Side-chain replacements in a minibinder against a conserved Tepidicaulis protein

The target is a conserved protein from Tepidicaulis.

Target sequence: MAAAGKERKCILSGEVMPAERLVRFVVGPEGQLVPDLAEKLPGRGIWLEARREALEKALKKGLFSRAARQKVEAPEDLGAQVGALLARRALDSLSLARRAGALVAGQERVFELIVKGKALAVIEARDAGADGKKRLRARLKALDQQDLPVVRGPDAEQFGLALGRTNVVHAALTDQRMKSKVLADLARWTTWEPISGSGGKGSE

Starting binder sequence: ESMIIAYMRSWLKYFEKNPEEGKKGKRTEEDDEYNENLPPQSAGDTYEEAKAMYESALASPDGTEFKVN

This is the structural model for those sequences.
Amino acid sequence: MAAAGKERKCILSGEVMPAERLVRFVVGPEGQLVPDLAEKLPGRGIWLEARREALEKALKKGLFSRAARQKVEAPEDLGAQVGALLARRALDSLSLARRAGALVAGQERVFELIVKGKALAVIEARDAGADGKKRLRARLKALDQQDLPVVRGPDAEQFGLALGRTNVVHAALTDQRMKSKVLADLARWTTWEPISGSGGKGSE
Amino acid sequence: ESMIIAYMRSWLKYFEKNPEEGKKGKRTEEDDEYNENLPPQSAGDTYEEAKAMYESALASPDGTEFKVN
């Protein structure tokens, strides 16, 4: 039996969950609140579920100051800053997976991997059009592979930039270790910045 | 300058102004979690760890081990 991964308690909810679902913070000597996505900074960690609204609530309730037993200060836009850091980390994971040969982009290539049973997960651009989404799901149903994970990726332009291409709507992960890393990084970013009702545009 | 380097430098600067707080402390992985039953975090413990990381960065000309990614 593999050992369970690292777990920590969320300062807001009090729930224990895998550290990969949380964001670690540390506090500087003058009360500076610093996010630590790589979990490498010295000091006592203060852990929070990976959700922007949770950070706003924790700051409003003074939970970081209570945990650190000193006045903790954060920039007003810390939530946006953490979101940008999570996005960058997720995009870097995608680039690494491509360079390692563990990620294949392009709808036809993705379908070929699904047919061959070599796709371990599909990443779908967050701004994929309704037709593209339906086409993928219809193909999975026809192949009796509806259990294959399909996860939310970056928008198509960012996805393409991370992979050294123009727009990318679909990519497939083909290696289990890289799948685990990429999906964890994408999940934290996704839960931090949930889909809002504003700003969506169809591809024209 | 990376956010990591700025964090560690802030601890070094703090110690320069508060040298009596540089005593070596003991930290464990259990201390890496909010817990109202733990003692307050000592500046000395965090300073010693930050100093070690910063000095390691000086020994590495490009400082790549301190990247945020």
């Amino acid at each position: 039996m593999a050992a369970a991964g690292k777990e920590r308690k969320c300062i807001l909810s009090g729930e224990v969950m895998p550290a990969e679902r949380l964001v670690r913070f540390v506090v500087g000597p003058e009360g500076q609140l610093v996010p630590d996505l790589a979990e490498k900074l010295p000091g006592r960690g203060i852990w929070l579920e990976a959700r922007r609204e949770a950070l706003e609530k924790a700051l409003k309730k003074g939970l970081f100051s209570r945990a650190a037993r000193q006045k903790v200060e954060a920039p007003e836009d810390l939530g946006a800053q953490v979101g940008a850091l999570l996005a960058r980390r997720a995009l870097d994971s995608l680039s690494l997976a491509r360079r390692a040969g563990a990620l294949v982009a392009g709808q036809e290539r993705v379908f070929e991997l699904i047919v061959k049973g070599k796709a371990l997960a599909v990443i779908e651009a967050r701004d994929a059009g309704a037709d593209g989404k339906k086409r993928l799901r219809a193909r999975l149903k026809a192949l009796d592979q509806q259990d294959l994970p399909v996860v939310r990726g970056p928008d198509a332009e960012q996805f393409g930039l991370a992979l050294g291409r123009t727009n990318v709507v679909h990519a497939a992960l083909t290696d289990q270790r890289m799948k685990s890393k990429v999906l964890a990084d994408l999940a934290r970013w996704t839960t931090w910045e949930p889909i809002s009702g504003s700003g969506g545009k169809g591809s024209e | 300058e990376s956010m990591i380097i700025a964090y560690m430098r802030s601890w070094l600067k703090y110690f320069e102004k508060n040298p009596e707080e540089g005593k070596k402390g003991k930290r464990t992985e259990e201390d890496d979690e909010y817990n109202e039953n733990l003692p307050p975090q000592s500046a000395g413990d965090t300073y010693e760890e930050a100093k070690a990381m910063y000095e390691s960065a000086l020994a590495s000309p490009d400082g790549t081990e301190f990247k945020v990614n």

All structures and binding outcomes here are computational predictions, and none has been measured.

Round 1. The Y7A change is predicted to hurt binding severely. Tyr7, in the binder's first helix, rests against the target's Val26, Val27, Gly28, Val34, Leu41 and Pro42, and hydrogen-bonds to the Pro42 backbone. With alanine there, the model cannot place the binder reliably. A methyl group can neither cover this largely nonpolar patch nor make the hydrogen bond, which suggests that the tyrosine is an anchor. The starting design remains the current lead.

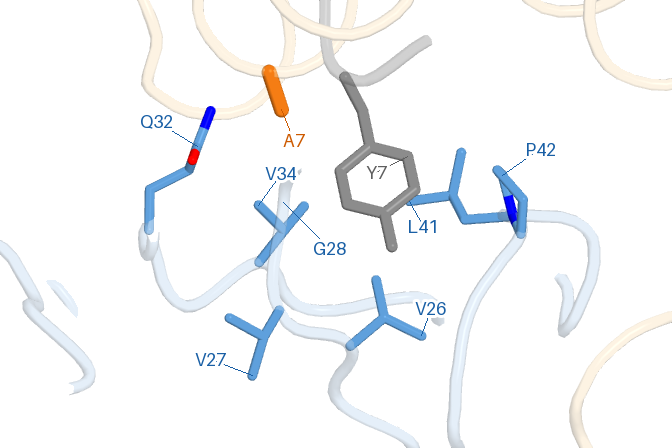
Y7A beside target residues including Val26, Val34, Leu41 and Pro42, with the old side chain gray, the new one orange and the target's residues blue. The close-ups each come from a single predicted structure, whose polar contacts are dashed; a bond that most other predictions lack is treated as absent in the text.

Round 2. Predicted binding of the target after Q41I remains comparable. Gln41, in the binder's long loop, touches the target's Gly43 and Arg44 and hydrogen-bonds to the Arg44 backbone. Isoleucine keeps the packing but has no polar group for that bond, and the binder's Glu33 also loses its bond to the backbone of target Lys9. Neither bond seems essential in this design. The replacement is not kept.

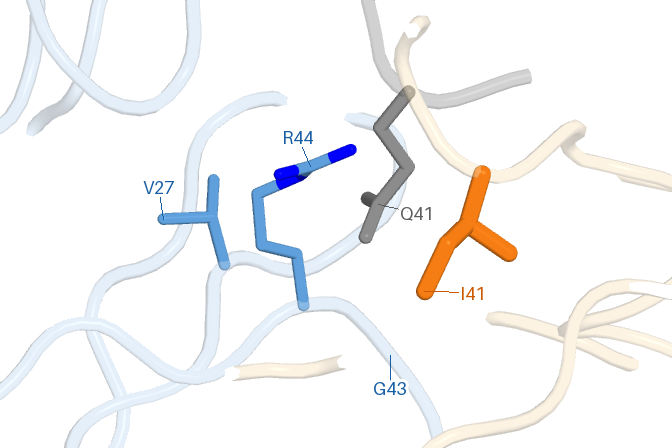
Q41I with the target's Val27, Gly43 and Arg44.

Round 3. Per the model, Y34F with E49R probably does not alter affinity for the target. The binder's loop residue Tyr34 leans on target Ala67, whereas phenylalanine finds no stable partner. In the binder's third helix, Arg49 lies against target Pro42 as Glu49 did, but lacks its hydrogen bond to the Gly43 backbone. The binder shifts, and its Asp32 loses a salt bridge to target Arg8. The contacts do not explain why these losses cost so little, and the current lead stands.

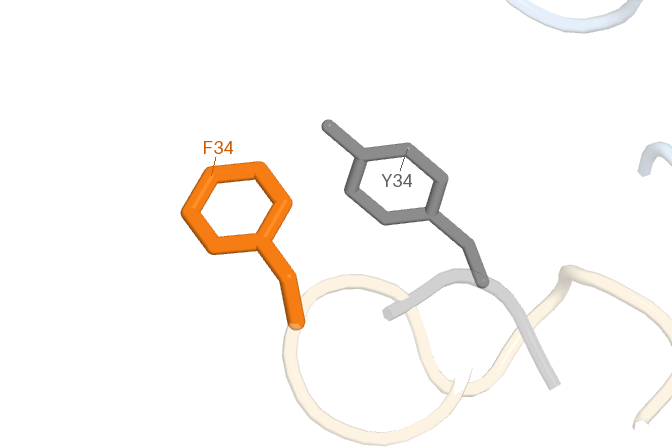
Y34F, with the old binder laid onto the new pose and no target residue close enough to draw.

Round 4. The combined Q41L and A50L change is predicted to be neutral for binding. Leu41 in the binder's loop trades glutamine's contacts with target Gly43 and Arg44 for packing against Pro42. In the third helix, Ala50 only grazes that proline, while the longer leucine reaches it. Proline's ring is a natural partner for leucine, but the binder moves and its Asp32 and Glu33 lose hydrogen bonds to target Trp47 and Lys9. Gains and losses may cancel, and neither replacement is kept.

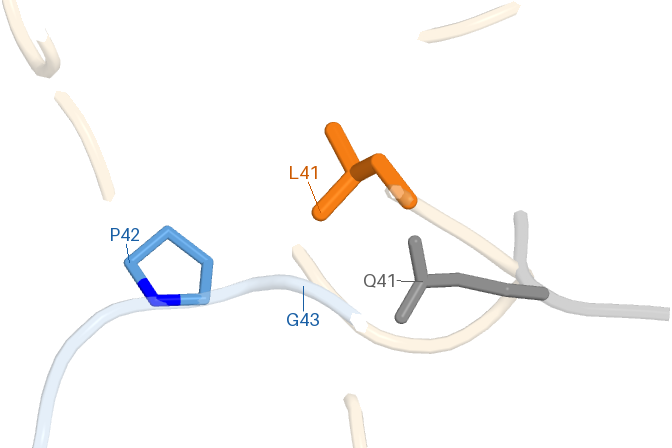
Q41L with the target's Pro42 and Gly43, the old binder laid onto the new pose.

Round 5. After E33V and P40F, both in the binder's long loop, modelled binding remains comparable. Valine preserves Glu33's packing against target Arg8 but cannot hydrogen-bond to the Lys9 backbone. Pro40 rests on target Arg69, whereas the larger phenylalanine makes no lasting contact. The loop also loses backbone bonds from Asp31 and Asp32 to target Arg44 and Trp47, so it appears to tolerate some loosening. The current lead is unchanged.

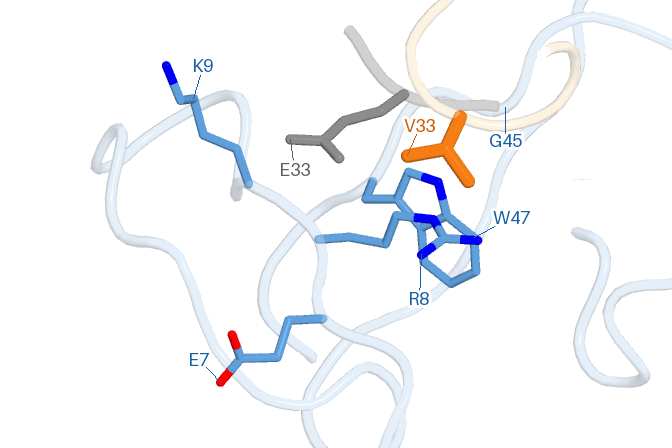
E33V near the target's Arg8, Lys9, Gly45 and Trp47.

Round 6. According to the model, R27W probably leaves affinity where it was. The binder's loop residue Arg27 touches target Gly43 and hydrogen-bonds to its backbone. Tryptophan gives up the bond and spreads its flat ring over Gly43 and Arg44. Meanwhile, the binder's Leu38 comes off target Arg44 and its Glu33 comes off Arg8 and Lys9. This looks like an even exchange, and Arg27 stays.

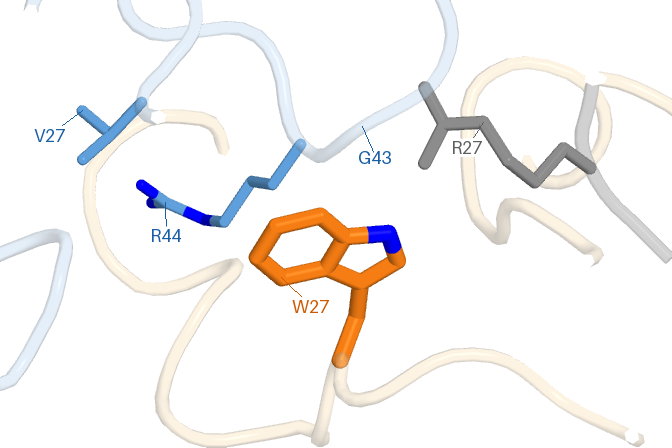
R27W beside the target's Val27, Gly43 and Arg44, the old binder laid onto the new pose.

Round 7. The D45V change is predicted to help binding. Asp45, in the binder's loop, has no consistent contact with the target, but valine settles against target Pro42. The binder's Arg27 also reaches that proline, and its Asp32 gains a backbone-to-backbone hydrogen bond with target Gly45, although Tyr7 loses touch with target Val27. The likely benefit is that a compact hydrophobic group suits the proline ring better than a carboxylate, which is costly to take out of water. The D45V design becomes the current lead.

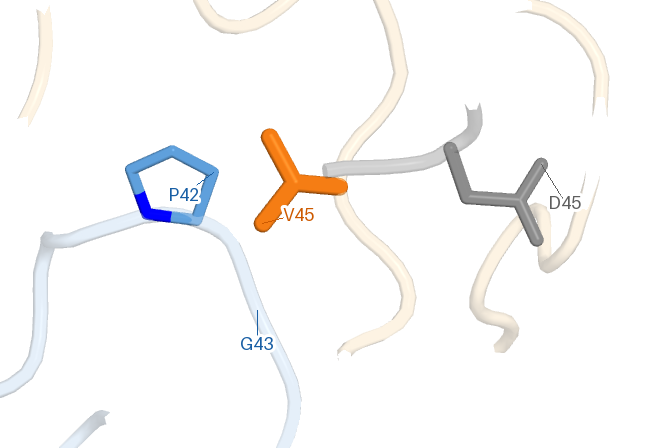
D45V with the target's Pro42 and Gly43, the old binder laid onto the new pose.

Round 8. Computed binding of the target after D31E stays about the same. This binder loop position hydrogen-bonds to target Arg44 through its own backbone, and does so with either residue. Lengthening the side chain while keeping its charge would be expected to matter little to such a bond. Other contacts trade off, with the binder's Pro40 gaining target Ala68 and its Tyr34 leaving Arg44 and Ile46. The replacement is not carried forward.

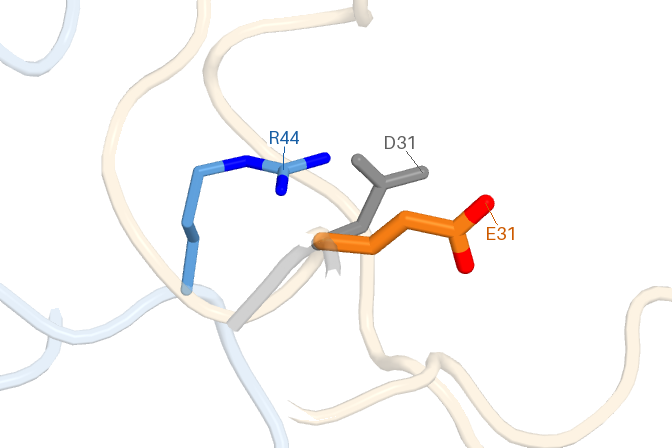
D31E with the target's Arg44.

Round 9. Per the model, S42Y with K67Y probably boosts affinity for the target. In the binder's loop, Ser42 makes a backbone hydrogen bond to target Arg44, and tyrosine packs against that arginine instead. In the fourth helix, Lys67 has no regular partner, while Tyr67 lies against target Leu37 and Leu85 and bonds through its backbone to Arg89. Aromatic rings suit both leucines and arginine's long, flat-tipped side chain, so either replacement could account for the gain. The binder's Gln41 also comes to rest on target Pro29, and its Ala43 pairs backbones with target Gly43. Both tyrosines join Val45 in the current lead.

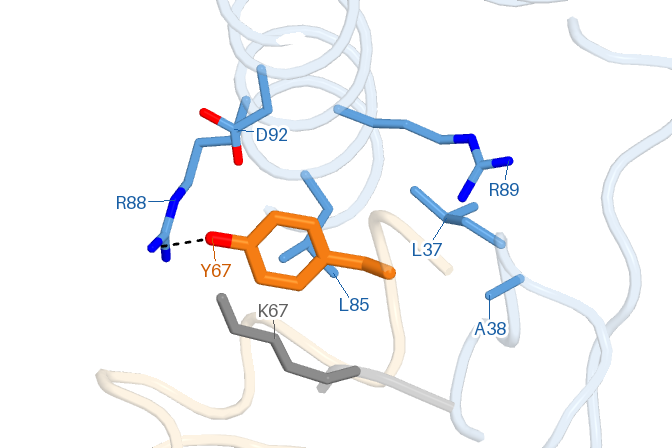
K67Y among target residues including Leu37, Leu85 and Arg89, the old binder laid onto the new pose.

Round 10. The Q41I change, now made in the current lead, is predicted to hurt binding badly. The binder's Gln41 sits against target Pro29, but isoleucine leaves it and only brushes Gln70. The binder also loses the Ala43 backbone bond to target Gly43 and a salt bridge from Asp62 to target Arg88, while its Arg27 moves close to the like-charged target Arg24. The same replacement was neutral in round 2, so the rearranged loop may now have less room for a branched side chain. Gln41 stays.

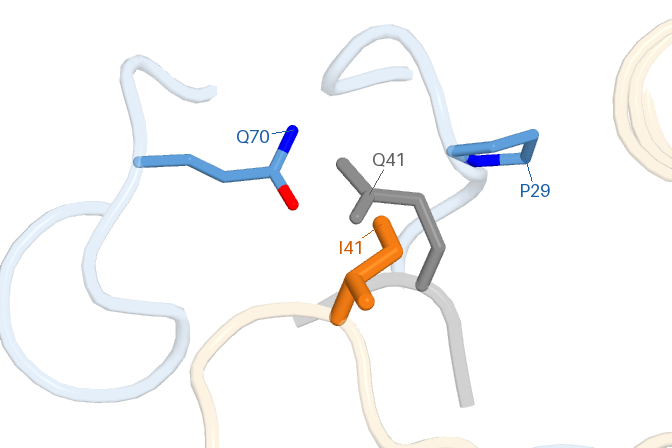
Q41I with the target's Pro29 and Gln70.

Round 11. Predicted binding after D32E and L38E deteriorates sharply. In the binder's loop, Asp32 forms a salt bridge with target Arg8 and pairs backbones with Gly45, while Leu38 packs against target Arg44 and bonds through its backbone to Arg69. Neither glutamate holds a stable contact, and the binder's Tyr7 loses target Val27 and Pro42. Negative charge alone is evidently not enough near these arginines. Reach and shape probably matter too, though the loss cannot be assigned to either replacement alone. Both are dropped.

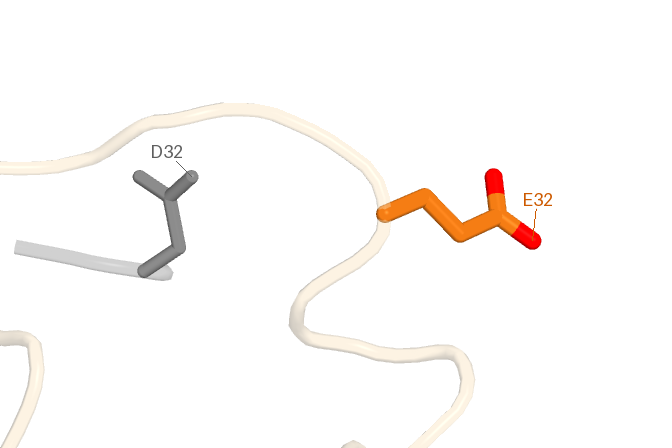
D32E, with the old binder laid onto the new pose and no target residue near enough to show.

Round 12. The model indicates that M3K probably lowers affinity for the target by a large margin. Met3, in the binder's first helix, nestles against target Pro35, Leu78 and Gln81. Lysine hydrogen-bonds to Gln81 but gives up the packing, and the binder's Glu33 loses its salt bridge to target Arg8. Although the two side chains are similar in length, a charged tip seems a poor substitute for methionine in this mostly nonpolar spot. The current lead keeps Met3.

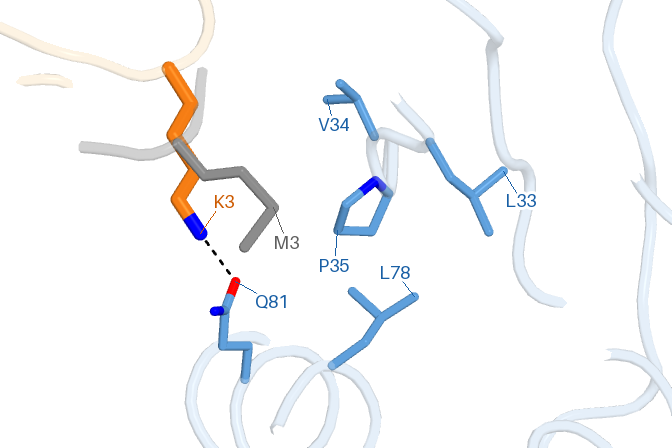
M3K near target residues including Pro35, Leu78 and Gln81.

Round 13. The combined Y14F and D62L change is expected to be neutral for binding. In the binder's first helix, Phe14 rests on target Pro29 just as Tyr14 does, suggesting that the ring matters more than the hydroxyl. At binder loop position 62, leucine exchanges aspartate's salt bridge with target Arg88 for packing against the same residue. Arginine offers both a charge and a hydrocarbon stem, which may explain the tolerance. Neither replacement is kept.

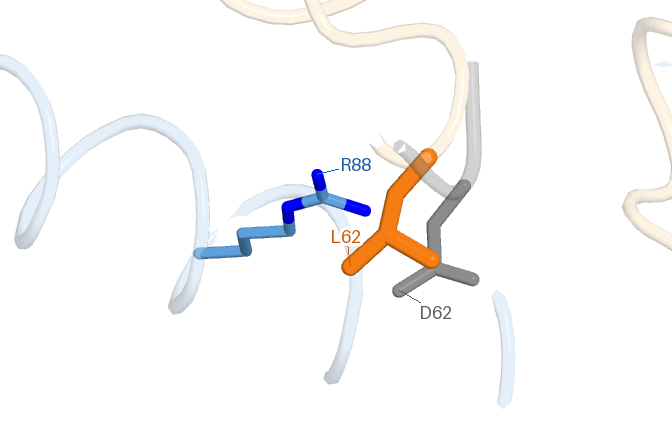
D62L with the target's Arg88.

Round 14. After Y7W and W11L, both in the binder's first helix, modelled binding deteriorates greatly. Trp7 covers much of tyrosine's patch and reaches target Gln32, but loses Leu41 and the hydrogen bond to the Pro42 backbone. Trp11 lies over target Gly28 and Pro29, whereas leucine only skims Pro29 and Pro42. The binder's Tyr42 also leaves target Arg44 for Gly28 and Pro29. Together with round 1, this suggests a specific fit for the original aromatic pair, although either replacement could be responsible here. The current lead is retained.

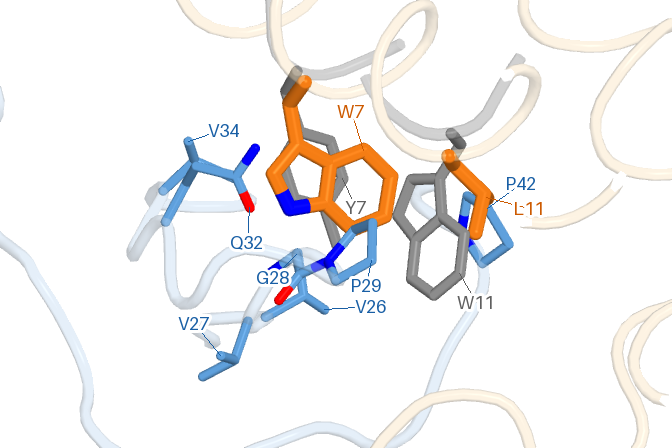
Y7W and W11L with target residues including Val26, Gly28, Pro29, Gln32 and Pro42.

Round 15. Per the model, M53F with Y67L probably lowers affinity for the target. In the binder's third helix, Phe53 keeps methionine's contact with target Pro42 and adds Lys40. Leu67 still touches target Leu85 and pairs backbones with Leu37 and Ala38, but loses tyrosine's packing on Leu37 and the backbone bond to Arg89. The binder's Met3 and Tyr7 also shed some packing. A bulkier residue at 53 or a smaller one at 67 may unsettle these anchors, and both are dropped.

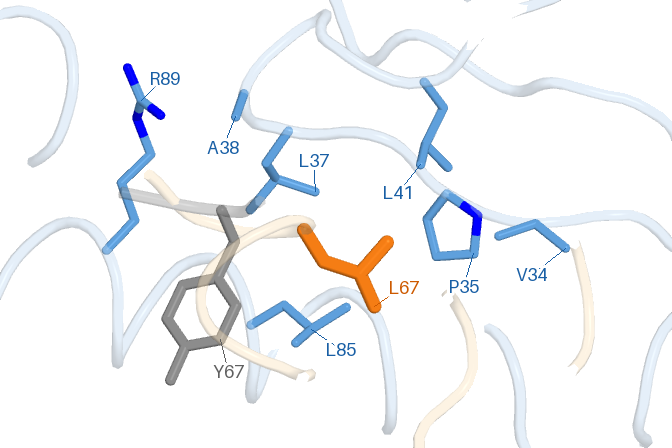
Y67L among target residues including Leu37, Ala38, Leu85 and Arg89.

Round 16. The E29S change is predicted to be neutral for binding. The binder's loop residue Glu29 forms a salt bridge with target Arg8 in the starting design, but has no persistent contact in the current lead, and neither does serine. With the binder's Asp32 and Glu33 pairing with Arg8, this charge appears dispensable. The current lead is unchanged.

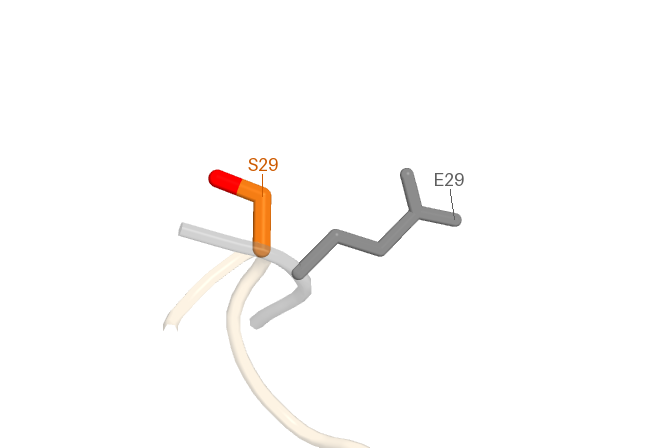
E29S, with no target residue close enough to be drawn.

The best design overall comes from round 9 and carries D45V, S42Y and K67Y. It is predicted to bind far better than the starting design, and its interface is modelled with confidence.

Final binder sequence: ESMIIAYMRSWLKYFEKNPEEGKKGKRTEEDDEYNENLPPQYAGVTYEEAKAMYESALASPDGTEFYVN

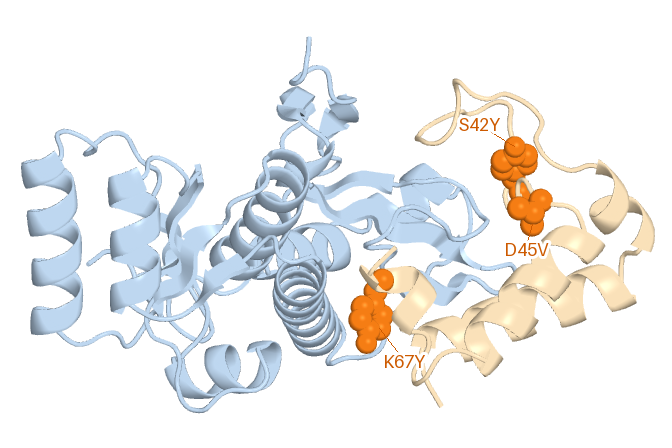
The whole final complex, with the target pale blue, the binder pale orange and the side chains that differ from the start as orange spheres.

For this target, the predictions favor a first helix that presents fitted nonpolar side chains. Binder position 7 calls for tyrosine, which covers the target patch around Val26, Val34 and Leu41 and bonds to the Pro42 backbone. Position 3 favors methionine against target Pro35 and Leu78, while aromatic rings at 11 and 14 cover target Pro29. Predicted binding improves with a small hydrophobic residue at 45, facing target Pro42, and with tyrosines added together at 42 and 67, facing target Arg44 and the Leu37 and Leu85 surface, respectively.

In the binder's long loop, the predictions favor keeping the short acidic Asp32 by target Arg8, Leu38 against target Arg44 and, in the final arrangement, Gln41 against target Pro29. They argue against alanine at 7, lysine at 3 and isoleucine at 41 in that arrangement, and against the pairs D32E with L38E, Y7W with W11L, and M53F with Y67L. Extra hydrophobic bulk brings no predicted gain where it merely trades one contact for another. The modelled gains come in designs that give a previously idle position a nonpolar partner while the anchors stay in place.